# A nanobody at the surface of ArdR

An arginine on a loop of ArdR, a protein from Gammaproteobacteria, offers a positive charge beside a surface rich in aromatic side chains. The binder facing it is a 125-residue nanobody, numbered sequentially rather than by an antibody scheme. All structures and effects on binding here are computed predictions, not measurements.

Target sequence: MKTRQLFKAARKFRKDYCLQGGVVLIYNGQIYGWKDKVRSPCSEKPGAVAIDERGNRWIAAGGDPYNGAEKWEPISRGAEQHDQ

Starting nanobody: DVQLVESGGGLVNPGGSLRLSCAASGRSISSLLMGWFRQAPGKEREFVVAINSLGFTDDAVSLEGRFTISRDNAKNTVYLQINSLRPEDTAVYYCASSDRGIFYGVGDPGSYDYWGQGTLVTVSS

The two are predicted to dock like this:
């Protein structure tokens, strides 16, 4: 549910701005931008999420908000429980 | 209604470092997208790095992380730290600002409403 809403928002954002490739960037549940590819993790605050066109996700982890994150960590697609 | 004044340019040796300043007035930089661009002789203005109101940054990948943006909201000033200077970094460096809310197209000079007059950086041999 949350994941599906996030993907739907990212697809709409790409359509509205005619964006192909790259990653849509989310922080605190809100899209704050798009980049043609991820930069060093320190460009993002810890907790920022990147989503590519295939639905792969990464979270910016470690560090602090002033110095930025230390790494990108993949987010598993099966993180939430399914009925089925 | 935003005024931007760059300073800190000069002549530096290859391998050196330099910090440029962009003093803003008229509005608080805490509410603005701030960017650095540069223009080498005979070339078009190119994107270097930007920071938005929330502190997120973007940089030109071709510059290999040698350029770092920071800000001091109390002084209403944005900085550009340039490390490992090379002769090809010789350019006039410009500060620019925009009040757009999303971090998209920040490498396009057309995304910025206000510009400084620039500060010259010359890297000698």

At the outset, the nanobody's CDR2 loop meets that arginine, R39, with two aspartates and rests a phenylalanine on the target's Y27 and Y32. CDR3 pairs its backbone with the target strand carrying Y32 and W34 and reaches the helical F13 and Y17. Each mutant is made from, and compared with, the best design so far, called the working design.

## F56V

The binder's F56, in CDR2, lies against the target's Y27, Y32, E44 and K45. With valine in its place, the mutant is predicted to be a looser binder than the working design. No reliable pose emerges. Valine is probably too small to cover the surface that the ring spans.

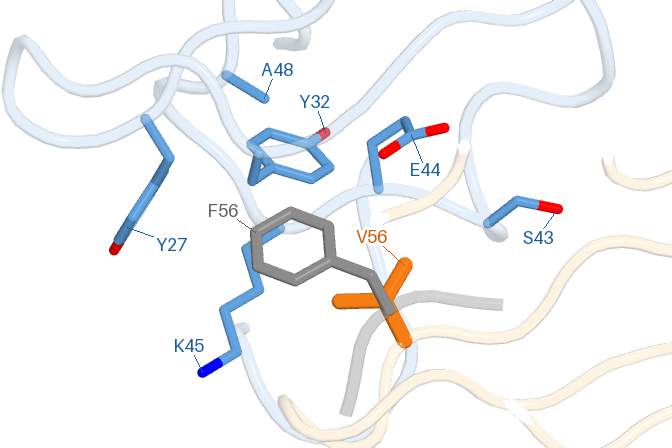
F56V beside the target's Y27, Y32, E44 and K45, with the old side chain gray, the new one orange and target residues blue. Here and below, any dashes link polar atoms that lie close in one sampled model; the discussion ignores those that don't recur across predictions.

## S53V and Y104F

The binder's S53, in CDR2, has no consistent contact, while Y104, in CDR3, leans on the target's Y17 and L19. Together the substitutions leave the predicted hold looser. Each removes a hydroxyl, but with the pose uncertain, neither can be singled out.

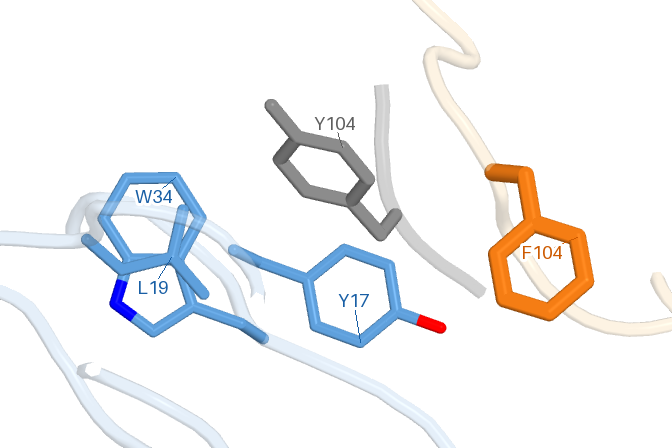
Y104F, overlaid on the earlier pose, near the target's Y17, L19 and W34.

## F103R

In CDR3, F103 forms backbone hydrogen bonds with the target's Y32 and W34 and sets its ring against Y32. With arginine here, the nanobody is expected to bind far more loosely, and its placement becomes uncertain. Arginine can make the same backbone bonds, so the likelier problem is trading an aromatic ring for a flexible, charged chain.

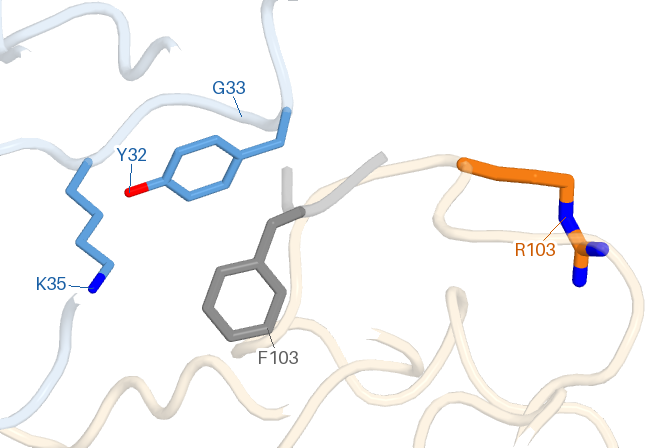
F103R, overlaid on the earlier pose, near the target's Y32, G33 and K35.

## F56Y and Y104L

This mutant alters both the ring facing the target's Y27 and Y32 and the one facing Y17 and L19. The computed call is a large loss of binding. No dependable pose shows whether the added hydroxyl at 56, the lost ring at 104 or both are responsible.

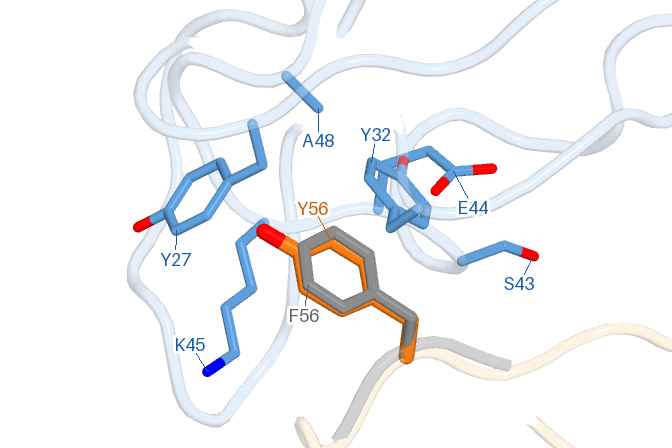
F56Y, overlaid on the earlier pose, near the target's Y27, Y32, E44 and K45.

## F56K and T57F

Next to the F56 ring, the binder's T57 uses its backbone to hydrogen-bond with the target's K35 and S43. The predicted verdict on this pair is strongly destabilizing, and no clear pose results. A lysine near the target's K45 and added bulk at 57 are both plausible liabilities.

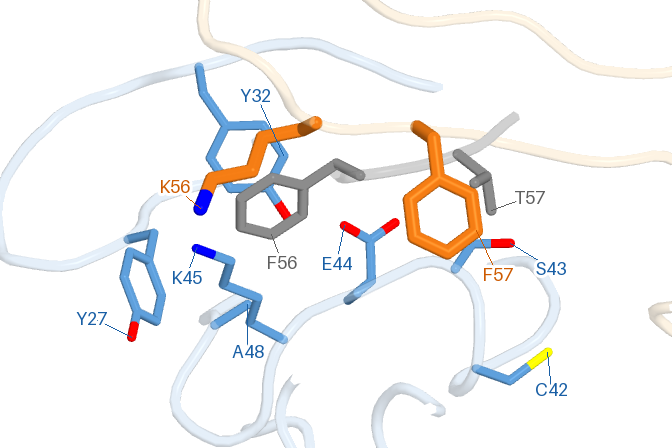
F56K and T57F near the target's Y27, Y32, S43 and K45.

## D58E

The binder's D58, in CDR2, touches the target's K35 and forms a salt bridge with R39. With glutamate, predicted affinity sinks far below that of the working design, and the pose is unresolved. The charge is unchanged, which suggests that one extra methylene puts the carboxylate in the wrong place.

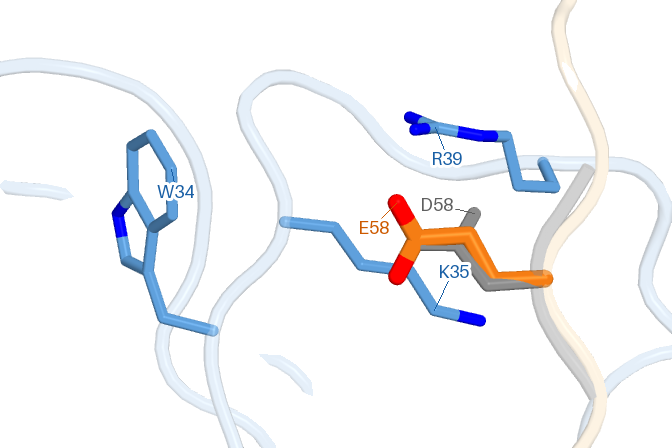
D58E, overlaid on the earlier pose, near the target's W34, K35 and R39.

## T57S

Here T57, with its backbone bonds to the target's K35 and S43, gives up only a methyl group. The resulting nanobody is predicted to be a much looser binder, with no settled pose. The contacts do not explain this, though threonine's branching may help keep the backbone extended.

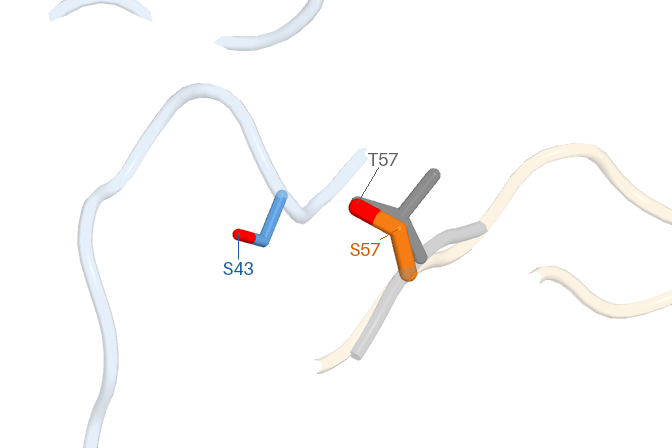
T57S beside the target's S43.

## L54G and T57K

Both CDR2 residues bind through their main chains, L54 to the target's K45 and T57 to K35 and S43. The pair leaves the modelled hold tighter, and this mutant becomes the working design. All those hydrogen bonds persist. Glycine may ease the loop's turn, or lysine may supply useful surface, but the pair cannot apportion the credit.

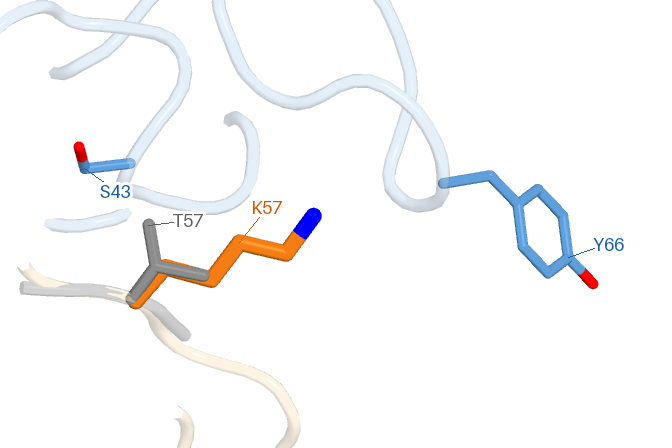
T57K near the target's S43 and Y66.

## Y104I

In the working design, the binder's Y104 contacts the target's Y17, L19 and W34. With isoleucine, the nanobody is predicted to bind more tightly, and the substitution is kept. I104 retains all three partners and adds F13. A compact, branched hydrocarbon seems to fit this hydrophobic patch better than a flat ring with a polar tip.

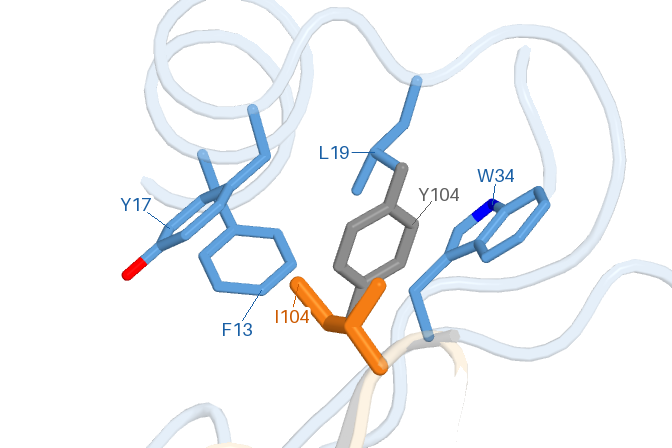
Y104I among the target's F13, Y17, L19 and W34.

## K57H

The binder's K57 now rests against the target's S43, besides making its backbone bonds to K35 and S43. The computed call for histidine is a large loss. H57 keeps these contacts and adds packing and a hydrogen bond with the target's C42, but the binder's I104 loses touch with W34. Accommodating the ring may disturb the fit elsewhere.

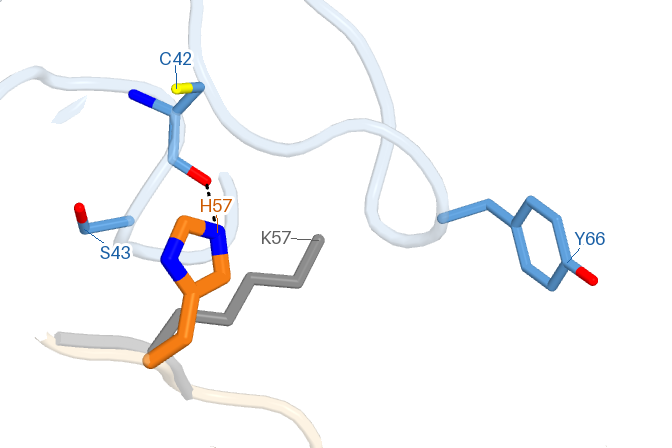
K57H near the target's C42, S43 and Y66.

## F56Y

This substitution, now made alone, adds a hydroxyl to the ring lying on the target's Y27, Y32, E44 and K45. It is predicted to destabilize binding sharply, and no trustworthy pose is found. The site may lack room or a hydrogen-bonding partner for the oxygen.

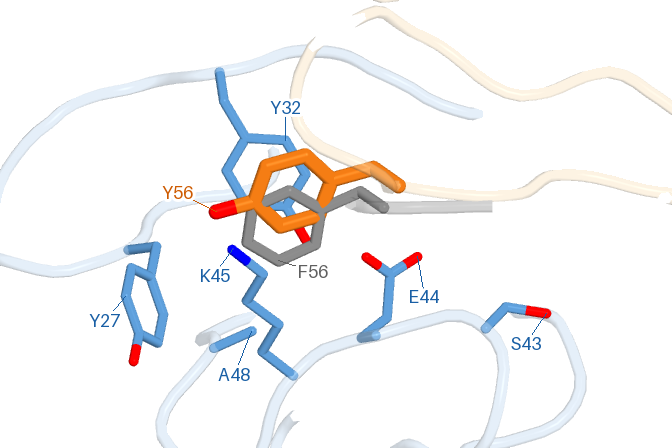
F56Y near the target's Y27, Y32, E44 and K45.

## F56L

Leucine offers the same four target residues a hydrophobic side chain without a ring. Predicted affinity falls well below that of the working design, leaving the pose undetermined. Hydrophobicity alone appears insufficient, and the flat shape of phenylalanine probably matters.

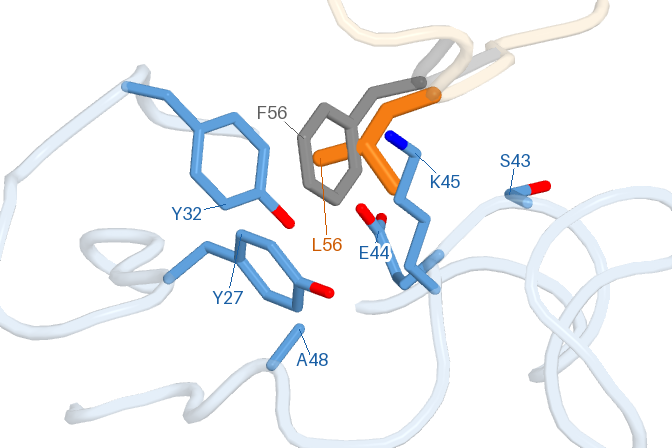
F56L, overlaid on the earlier pose, near the target's Y27, Y32, E44 and K45.

## D59N

The binder's D59, in CDR2, began with a salt bridge to the target's R39 but only grazes it in the working design. The asparagine mutant is a tighter binder by prediction and becomes the working design. N59 lies against R39 and bonds to it through its backbone. In the binder's framework, V61 gains contact with R39, and E64 hydrogen-bonds to the target's S40. With D58 already pairing with the arginine, a neutral neighbour may settle more easily than a second carboxylate.

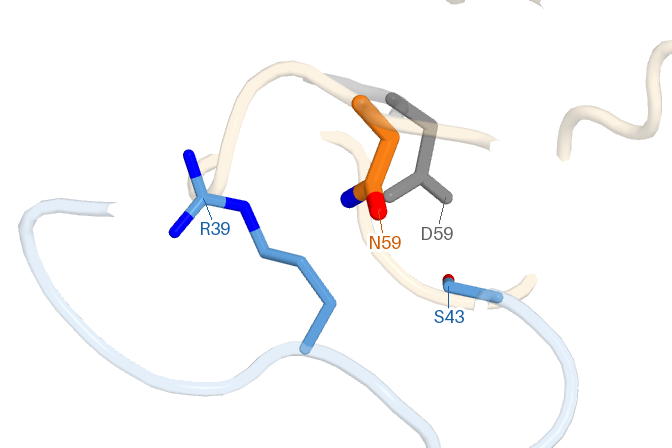
D59N near the target's R39 and S43.

## N59S and I104V

These substitutions shorten N59, on the target's R39, and I104, among F13, Y17, L19 and W34. They leave the predicted hold looser. S59 keeps the backbone bond but loses its packing on R39. V104 retains F13 and Y17 and picks up G33, but no longer reaches L19 or W34. Either loss could account for the result.

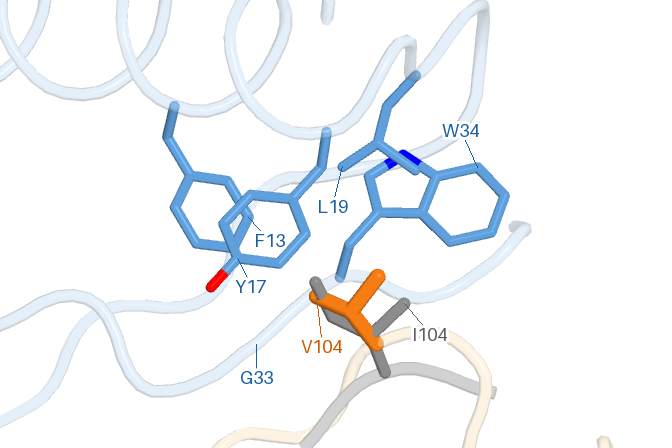
I104V among the target's F13, Y17, L19, G33 and W34.

## D58N

The binder's D58 still touches the target's K35 and pairs its charge with R39. With asparagine, the nanobody is expected to bind much more loosely. A hydrogen bond replaces the salt bridge, and the pose shifts. The binder's F103 gains contact with G33, but N59 loses its packing on R39, V61 on K37 and I102 on Y17. The charge at 58 apparently helps position the whole nanobody.

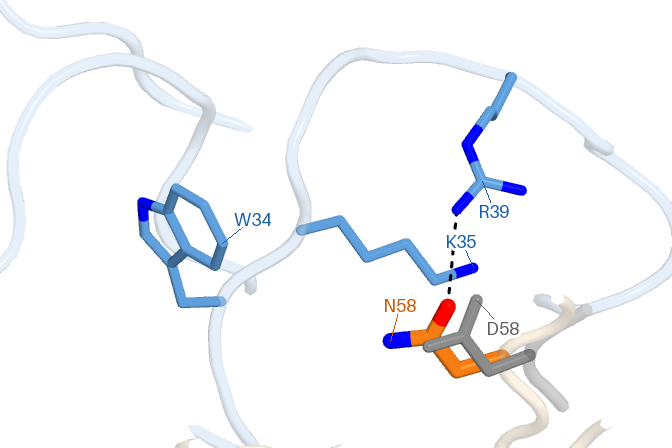
D58N near the target's W34, K35 and R39.

## G54W and K57H

The binder's G54 makes only a backbone bond to the target's K45, while K57 bonds to K35 and S43 and rests on the latter. The computed call is a heavy loss. W54 adds contacts with the target's Y27, Q30 and Y32, and H57 preserves those of lysine, but in CDR3, I102 parts from Y17 and I104 from W34. Since K57H alone also fares poorly, the tryptophan cannot be judged separately.

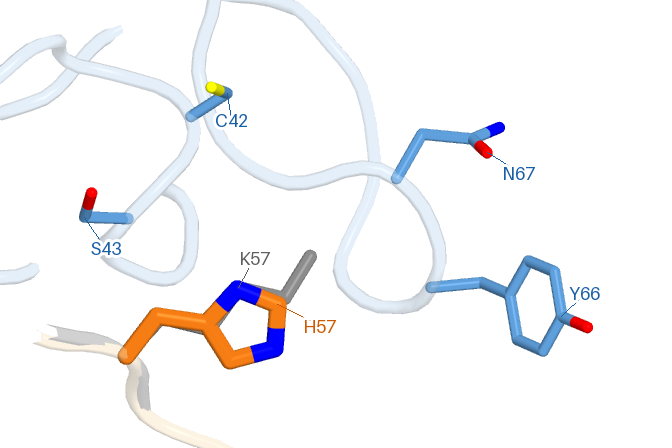
K57H near the target's C42, S43, Y66 and N67.

## F56L with N59 in place

F56 still spans the target's Y27, Y32, E44 and K45 as leucine is tried in the newer working design. The predicted verdict is again strongly destabilizing, without a credible pose. The added contacts around R39 do not seem to compensate for the missing ring.

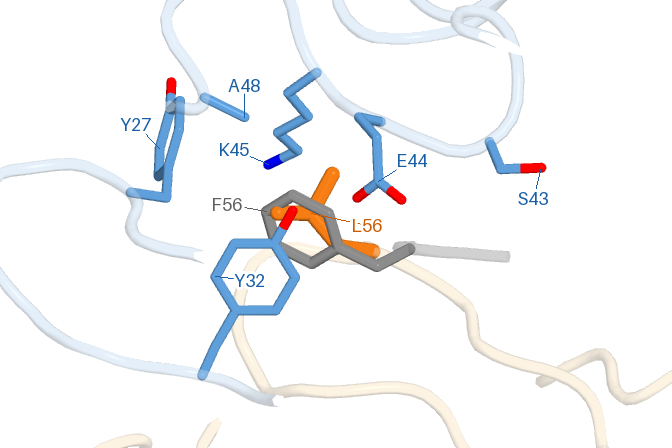
F56L near the target's Y27, Y32, E44 and K45.

## K57T

This substitution restores the original threonine where K57 bonds to the target's K35 and S43 and leans on S43. Predicted affinity drops far below that of the working design. T57 keeps the backbone bonds and trades the packing on S43 for a hydrogen bond. Lysine therefore contributes in its own right in this background, perhaps through its long, flexible chain, though the contacts hardly explain so large an effect.

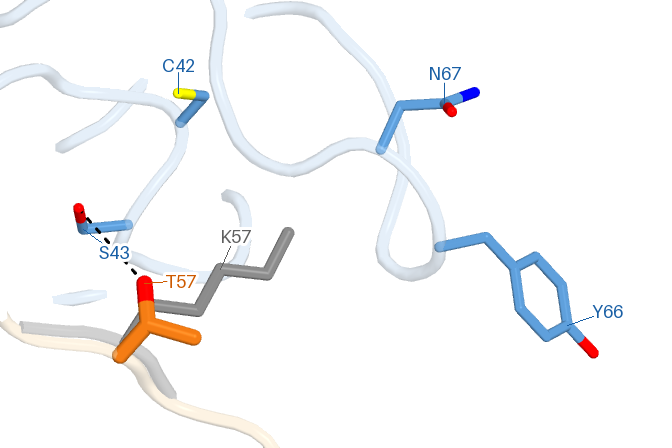
K57T near the target's C42, S43, Y66 and N67.

## The resulting design

The best design overall carries L54G, T57K, D59N and Y104I. It is predicted to bind far better than the starting nanobody, with a confidently modelled interface.

Final nanobody: DVQLVESGGGLVNPGGSLRLSCAASGRSISSLLMGWFRQAPGKEREFVVAINSGGFKDNAVSLEGRFTISRDNAKNTVYLQINSLRPEDTAVYYCASSDRGIFIGVGDPGSYDYWGQGTLVTVSS

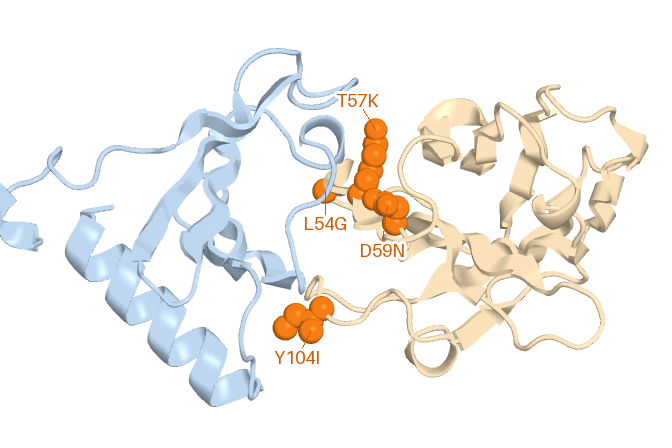
The final complex, with the target pale blue, the binder pale orange and side chains that differ from the start as orange spheres.

## What ArdR asks of a binder

The predictions favor phenylalanine at binder position 56, against the target's Y27, Y32, E44 and K45, over valine, leucine or even tyrosine. They also favor keeping F103 on the target's Y32, where the CDR3 backbone pairs with the strand. Beside it, I102 covers F13, Y17 and Y32, and isoleucine at 104 best spans F13, Y17, L19 and W34.

At the target's R39, the preferred arrangement is aspartate at 58, supplying both charge and the proper length, with neutral asparagine at 59. The framework's V61 and E64 extend the contact along that target loop. At 57, lysine is favored over threonine or histidine, although all three make the backbone bonds. Glycine at 54 is compatible with the interface, but its own contribution is untested.

The predictions argue against lengthening or neutralizing D58, placing arginine at 103, and adding CDR2 contacts at the expense of CDR3's fit on the hydrophobic patch.